How can a small helical protein cover a surface where greasy and charged side chains lie side by side? Burying hydrocarbon is generally favorable, but burying a charge without a partner is costly. The target here, a DUF659 domain-containing protein from Pancrustacea, poses this problem with a largely helical site that mixes leucines, valines and isoleucines with polar groups. Every structure and binding effect described here is predicted by computation, not measured.

Target sequence: MIHVTCLAHGLQRVAETVRFTYANVNTMISSVKKVFLKAPSRLQLFREIAVGIPLPPTPIITRWGTWIEAANYYAENFEVIKDVFNQLDPEESQSIKEAQSILRKKGIKEDLIFIRGNLACISVAITKLEERGLPLQKNISITEEVVSSLSELKKGTSLVN

Starting binder, a 63-residue minibinder: NKAEELVEKLMKKYEKEVKKTGNPLAMIILQIVRVQFEDAAENTEDEKEIEKEIERLMKKVLA

Predicted complex (target, then binder):
């Protein structure tokens, strides 16, 4: 029997919604990483300015965990990454121009902080959505817990978390 | 099955209402509710319990 909705399709809807909601963050992650791809002089500049900070995570074809982890990296290191890009010449490549533009965009840091503050709830929910065949009572319980946690954040209008 | 059709109908209804709020967090929550109850509907035909819980949860989302 063919189901209209399957777990993989449902997880894709959640992923698409998050990426559309945070389109600027998604663009930032890819744009920043592209600047350092096969660019030894830019990597050297990074190491000189961002002492003790690992390189930006490599985009890979993986699960939601790696996207959220990348967003956390930028939330934790946002100002240092901006400092590195302030030293790069935008005339050297279009990728530098694009990365500089997105890093300066209003609201980008607030979005990163919001994602970091909600990492456990969203990441846990996505992981649980990968489990199929749960009894109805269990599905209700998991969903209630996530809805309650995220609704408290929504009601508070606080972006600190 | 009938529970699956019910979930689809309810999620389409609530998606329109969530969209009106303009709150991106509410939209993310909606998709989590959708996936979980679509999965639950595959394993049960308890339409009354599913409808009751979806409406209770979406009331929190829209509040």
């Amino acid at each position: 029997m063919i189901h209209v909705t399957c777990l993989a399709h449902g997880l894709q809807r959640v992923a698409e919604t998050v990426r559309f909601t945070y389109a600027n963050v998604n663009t930032m992650i890819s744009s920043v990483k592209k600047v350092f791809l096969k660019a030894p002089s830019r990597l050297q500049l990074f190491r000189e300015i961002a002492v003790g900070i690992p390189l930006p995570p490599t985009p890979i074809i993986t699960r939601w965990g790696t996207w959220i982890e990348a967003a956390n990296y930028y939330a934790e290191n946002f100002e240092v990454i901006k400092d590195v890009f302030n030293q790069l010449d935008p005339e050297e490549s279009q990728s530098i121009k694009e990365a500089q533009s997105i890093l300066r965009k209003k609201g980008i840091k607030e979005d990163l902080i919001f994602i970091r503050g909600n990492l456990a709830c969203i990441s846990v929910a996505i992981t649980k959505l990968e489990e199929r065949g749960l009894p109805l009572q269990k599905n209700i319980s998991i969903t209630e817990e996530v809805v309650s946690s995220l609704s408290e954040l929504k009601k508070g209008t606080s972006l600190v978390n | 099955n009938k529970a699956e059709e019910l979930v689809e109908k309810l999620m389409k209804k609530y998606e329109k209402e969530v969209k009106k709020t303009g709150n991106p967090l509410a939209m993310i929550i909606l998709q989590i509710v959708r996936v979980q109850f679509e999965d639950a509907a595959e394993n049960t035909e308890d339409e009354k319990e599913i409808e009751k819980e979806i409406e209770r949860l979406m009331k929190k989302v829209l509040a």

The binder meets the target with its second and third helices. Each trial alters the template, meaning the best design so far, and is judged against it. Changes are always in the binder, and target residues are identified as such.

Trial 1. Glu49, in the third helix, rests against target Leu136. What does Glu49Phe do?

Prediction: The change is predicted to stabilize the complex, and it enters the template. Phe49 touches both Leu136 and Ile140 of the target. An aromatic ring probably suits this greasy patch better than a carboxylate does.

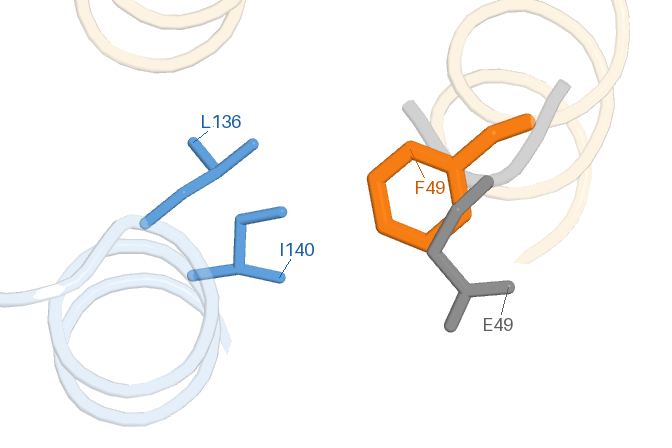
Glu49Phe beside target Leu136 and Ile140, with the old side chain gray, the new one orange and target residues blue. Throughout, dashed lines are the polar contacts of just the one model drawn; the text goes by what most predictions agree on, which may be fewer bonds.

Trial 2. Val35, in the second helix, lies over target Gly10, while Leu57, in the third, leans on target Glu144. How do Val35Ser and Leu57Gly fare together?

Prediction: A large predicted loss leaves the template unchanged. The model cannot place this variant reliably. Both changes remove hydrocarbon, and glycine tends to weaken helices, so either could be responsible.

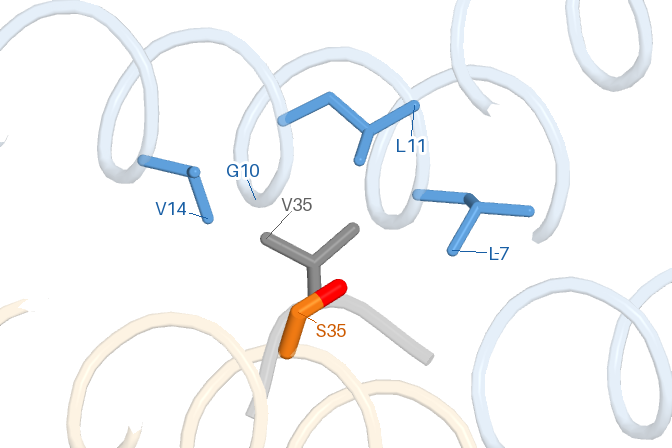
Val35Ser with target Leu7, Gly10, Leu11 and Val14.

Trial 3. Gln36, in the second helix, touches target Asn139, Ile140 and Thr143, hydrogen-bonding to Thr143 and the Ile140 backbone. What if Gln36Tyr is combined with Leu57His, beside target Glu144?

Prediction: The pair comes out behind and is dropped. Its position on the target is uncertain. Tyrosine may be too bulky here, or histidine may replace leucine poorly.

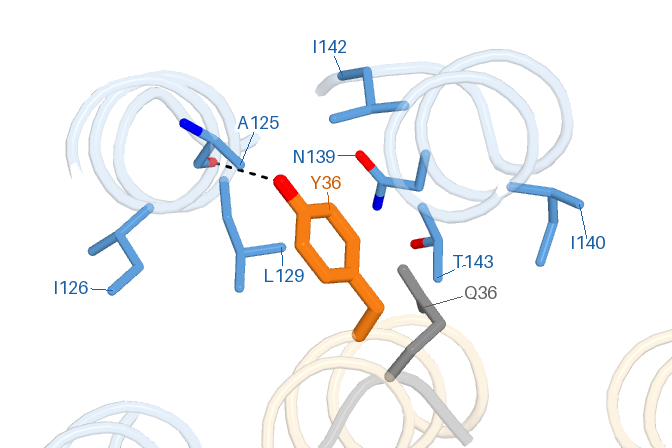
Gln36Tyr among target residues including Leu129, Asn139, Ile140 and Thr143.

Trial 4. Ala26, early in the second helix, grazes target Lys154. What follows from Ala26Tyr plus Leu57Asn, again beside target Glu144?

Prediction: The variant is far less likely to bind, by the model, and is discarded without a dependable docked structure. Glycine, histidine and asparagine at 57 all accompany losses, suggesting that leucine's hydrocarbon matters, although none is tested alone.

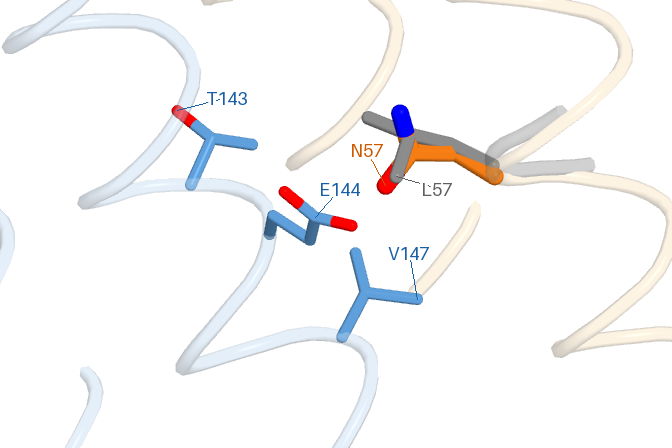
Leu57Asn with target Thr143, Glu144 and Val147.

Trial 5. Glu42, late in the second helix, contacts target Cys6, and Glu53, in the third, brushes target Ile140. What is the effect of Glu42Asp with Glu53Phe?

Prediction: These changes are predicted to destabilize the complex greatly, so the template stays. No trustworthy arrangement emerges to explain why. Aspartate may reach too little or phenylalanine may crowd its neighbors.

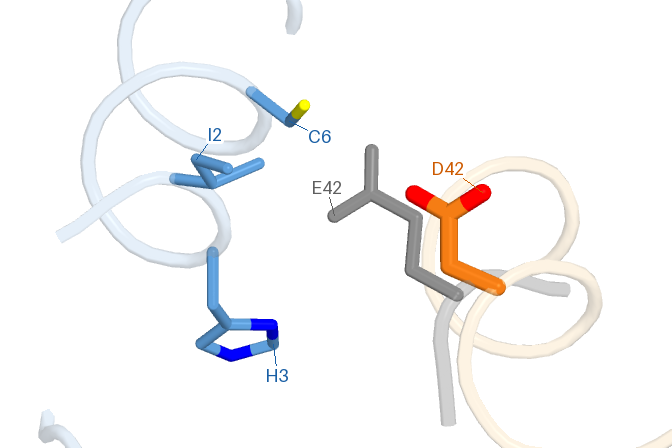
Glu42Asp with target Ile2, His3 and Cys6.

Trial 6. In the second helix, Gln31 touches target Thr17, while Asn43 has no lasting partner on the target. How does the binder respond to Gln31Glu and Asn43Gln?

Prediction: There is a predicted gain, and both changes carry forward. Glu31 forms a salt bridge with target Arg13 and lies against target Val14, while Gln43 skims target Leu136 and Asn139. The new charge pair is a plausible cause, though its share is not isolated.

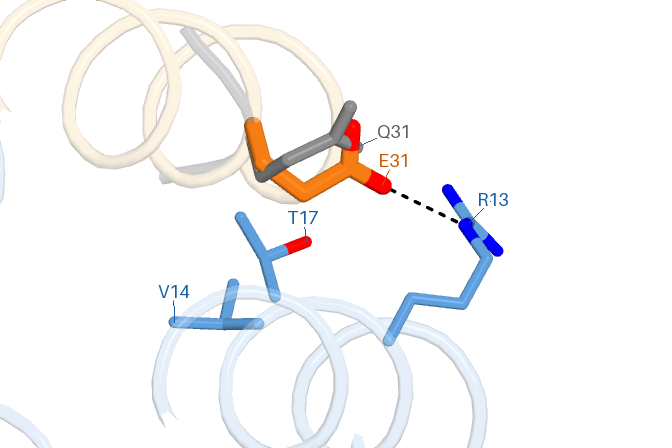
Gln31Glu with target Arg13, Val14 and Thr17.

Trial 7. Phe37, in the second helix, sits against target Ile140. What happens with Phe37Met?

Prediction: Methionine comes out behind, and phenylalanine stays. Met37 makes no persistent contact with the target. Both side chains are hydrophobic, so the ring's breadth and rigidity probably matter.

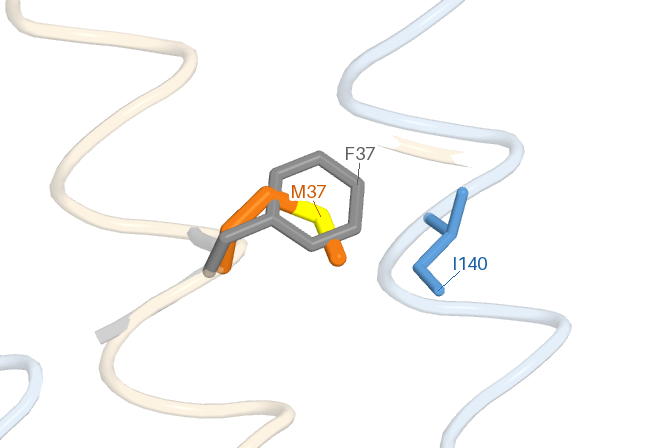
Phe37Met beside target Ile140.

Trial 8. Ala40, also in the second helix, touches target Leu136. What does Ala40Met bring?

Prediction: It brings a large predicted loss and is not kept. Met40 reaches target Ile140 as well as Leu136, but binder Gln36 loses its hold on Ile140, and contacts shift as far away as binder Leu25. The extra bulk may disturb the seating of the whole helix.

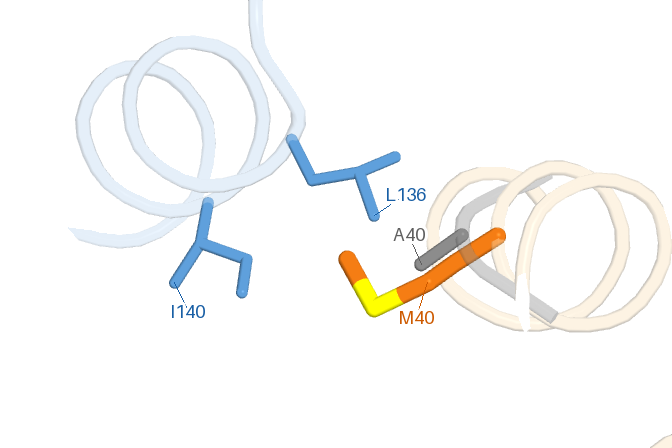
Ala40Met with target Leu136 and Ile140.

Trial 9. Glu31 pairs with target Arg13 and touches target Val14, while Ala40 adjoins target Leu136. What comes of Glu31Asp with Ala40Leu?

Prediction: By the model, binding becomes much less likely, and neither change survives. Asp31 keeps Val14 and hydrogen-bonds to target Thr17, but the salt bridge disappears. Leu40 adds contact with target Ile140. A shortened acid and a crowded position 40 could both contribute.

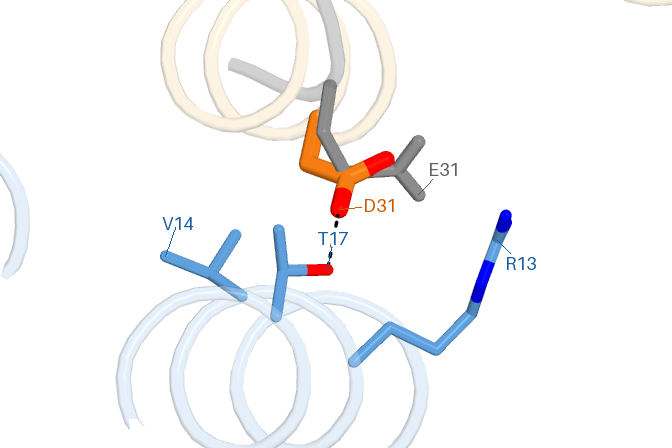
Glu31Asp with target Arg13, Val14 and Thr17.

Trial 10. Pro24, at the start of the second helix, rests on target Thr21, and Arg56, in the third, forms a salt bridge with target Glu144. Where do Pro24Leu and Arg56Met lead?

Prediction: The variant falls far behind and is set aside, with its binding geometry unresolved. Methionine cannot supply the charge pair, and proline may help start its helix, so either change could be costly.

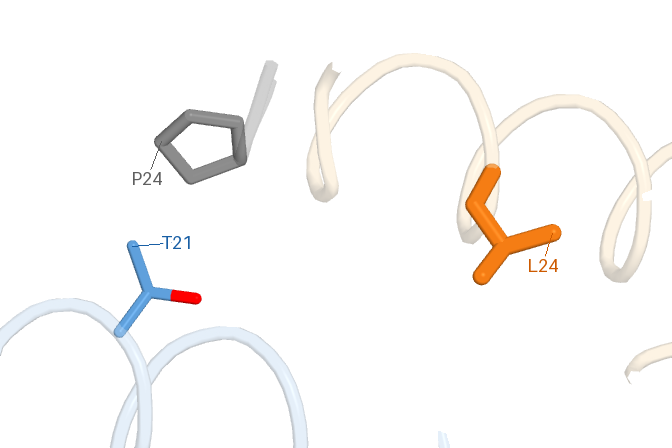
Pro24Leu near target Thr21, with the variant superimposed on the earlier design's pose.

Trial 11. Phe37 contacts target Ile140, and its neighbor Glu38 pairs with target Arg13. How do Phe37Gly and Glu38Asp compare with the template?

Prediction: They are predicted to destabilize the complex severely, and the template stands. Neither new residue stays in touch with the target. Glycine removes the ring, and aspartate appears too short for the salt bridge.

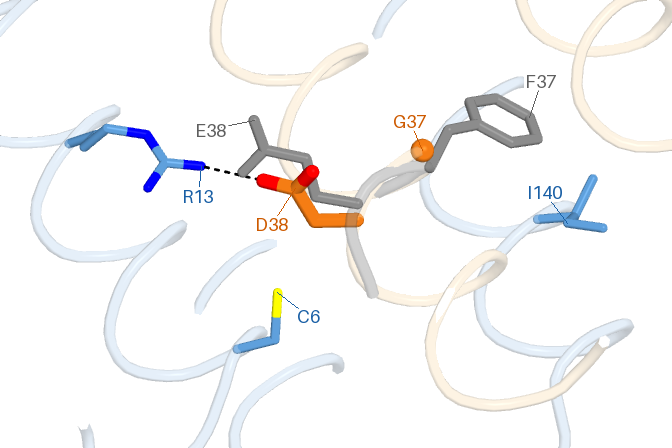
Phe37Gly and Glu38Asp with target Cys6, Arg13 and Ile140.

Trial 12. Ile29, in the second helix, touches target Val147 and Leu150. Lys60, in the third, pairs with target Glu144 and hydrogen-bonds to target Ser148 and, through backbone, Ser151. What do Ile29Met and Lys60Ile do?

Prediction: Together they give a predicted gain and join the template. Met29 keeps the old contacts and extends to target Ser151 and Lys154. Ile60 settles against Val147 and retains the backbone bond. Better nonpolar coverage seems to outweigh the lost polar links, though neither change can claim sole credit.

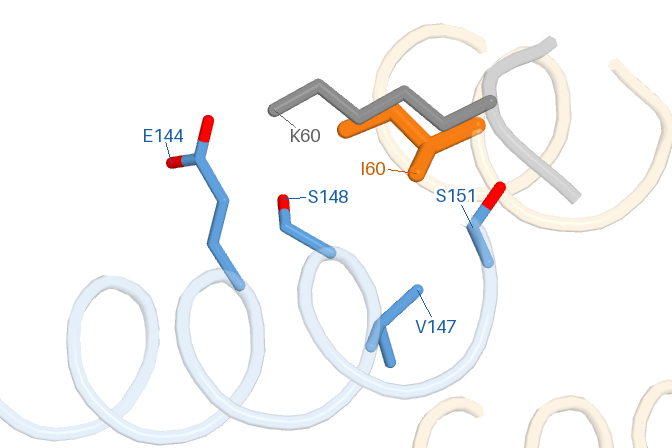
Lys60Ile with target Glu144, Val147, Ser148 and Ser151.

Trial 13. Glu31 still engages target Arg13 and Val14, and Ala40 still meets target Leu136. What about Glu31Asn with Ala40Val?

Prediction: This variant is less likely to bind, by the model, and is rejected. Asn31 trades the old contacts for a hydrogen bond to target Thr17, and Val40 reaches target Ile140. The missing salt bridge may matter, as may bulk at 40, where every larger residue tried accompanies a loss.

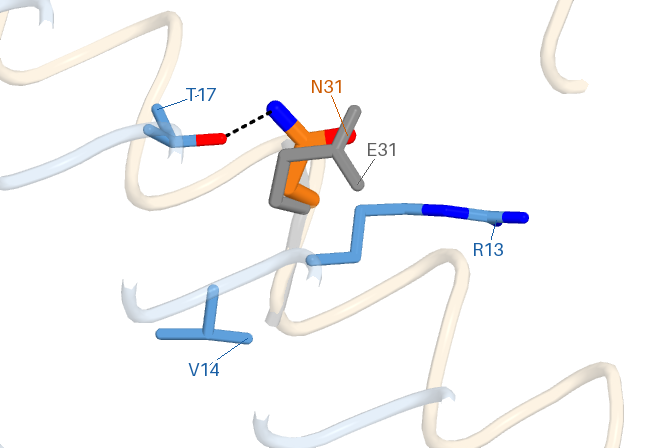
Glu31Asn with target Arg13, Val14 and Thr17.

Trial 14. Ile28, in the second helix, lies against target Val18, while Leu62, in the third, just reaches target Lys154. What results from Ile28Val and Leu62Asp?

Prediction: The predicted loss is large, and the template holds. Both new residues keep the old partners, so their own contacts do not explain it. Elsewhere, binder Pro24 leaves target Thr21 and binder Glu38 loses target Arg13, hinting at a wider shift.

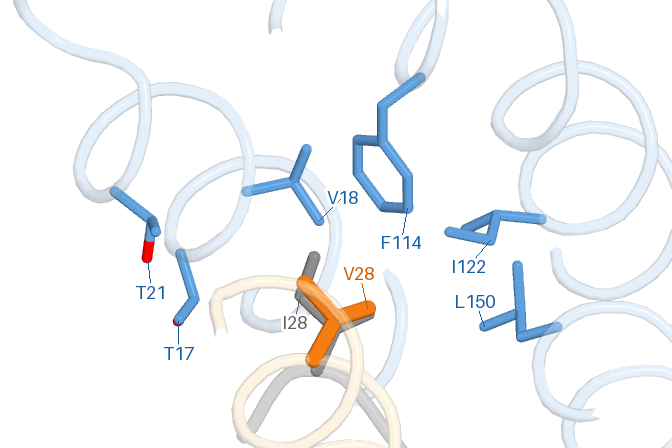
Ile28Val among target residues including Val18, Thr21 and Ile122.

Trial 15. Ile32, in the second helix, spans target Val14 and Val146. Gln36 touches target Asn139 and Ile140 and hydrogen-bonds to target Thr143. How do Ile32Val and Gln36Gly perform?

Prediction: They come out behind and are not adopted. Val32 retains only Val146, and Gly36 offers just a backbone hydrogen bond to Asn139. Trimming both side chains probably leaves the middle of the interface underfilled.

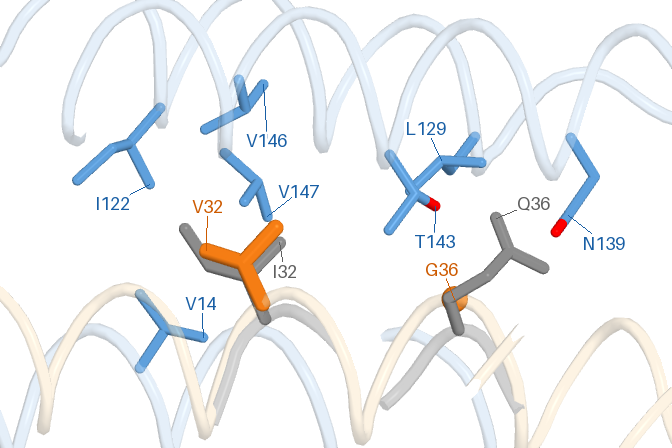
Ile32Val and Gln36Gly among target residues including Val14, Asn139, Thr143 and Val146.

Trial 16. Gln36 has those same partners, and Asp39, a turn further along, touches target Leu7. What is the outcome of Gln36Ser with Asp39Arg?

Prediction: The pair is predicted to stabilize the complex and is retained. Ser36 hydrogen-bonds to target Asn139 and Thr143. Arg39 lies along target Leu7 and Leu134 and bonds to the backbone of target Leu129 and Glu131. Binder Gln43 also gains hydrogen bonds to Asn139 and the Leu134 backbone. This polar network probably underlies the gain, with arginine's length bringing backbone oxygens within reach.

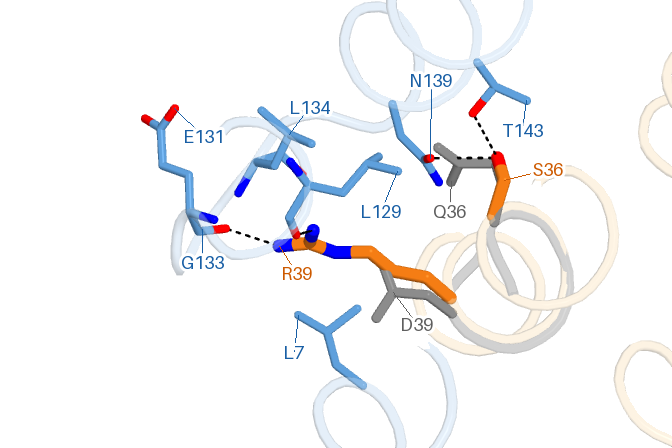
Gln36Ser and Asp39Arg among target residues including Leu7, Leu129, Glu131, Leu134, Asn139 and Thr143.

Trial 17. In the second helix, Met27 only grazes target Thr17, and Leu30 has no regular target partner. What do Met27Lys and Leu30Tyr do?

Prediction: The variant comes out ahead and becomes the template. Lys27 still grazes Thr17, and Tyr30 remains unengaged. Binder Arg34 gains contact with target Arg13, but they share a charge, and the contacts offer no clear explanation.

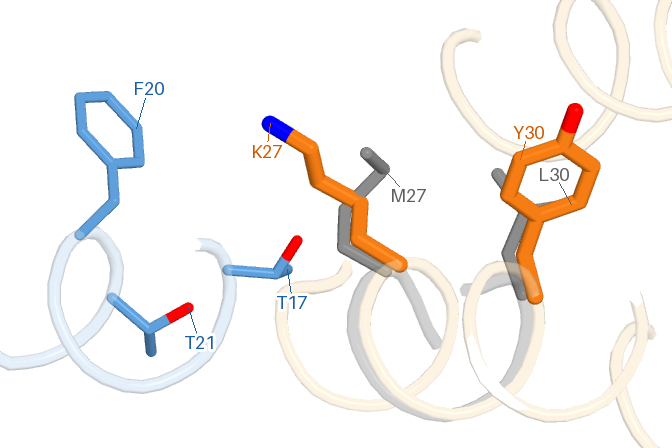
Met27Lys and Leu30Tyr with target Thr17, Phe20 and Thr21.

This last template is the best design overall, far ahead of the start in the prediction and with a confidently modelled interface.

Final binder: NKAEELVEKLMKKYEKEVKKTGNPLAKIMYEIVRVSFERAAEQTEDEKFIEKEIERLMKIVLA

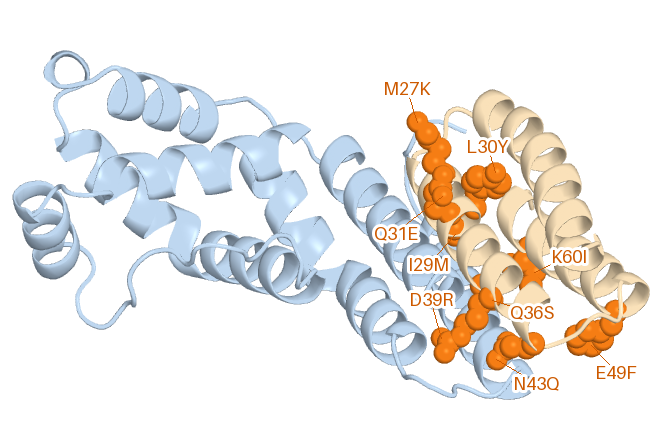
The whole final complex, with the target pale blue, the binder pale orange and side chains that differ from the start as orange spheres.

What, then, does this target want? The predictions favor a hydrophobic strip along the binder's second helix: Ile28 against target Val18, Met29 against target Val147 and Leu150, Ile32 between target Val14 and Val146, and Val35 over target Gly10. They favor aromatic rings at binder positions 37 and 49, by target Ile140, with a small alanine at 40. In the third helix, Leu57 and Ile60 supply hydrocarbon beside target Glu144 and Val147.

Among polar groups, the favored designs use binder Glu31 and Glu38 to reach target Arg13, and binder Arg56 to pair with target Glu144. Binder Ser36, Arg39 and Gln43 provide hydrogen bonds around target Asn139, Thr143 and the backbone from Leu129 to Leu134.

The predictions argue against enlarging binder position 40 or removing the ring at 37, both supported by single changes. More tentatively, because the evidence comes from paired changes, they disfavor shortening the glutamates, trimming the hydrophobic strip, and placing glycine or a polar residue at 57.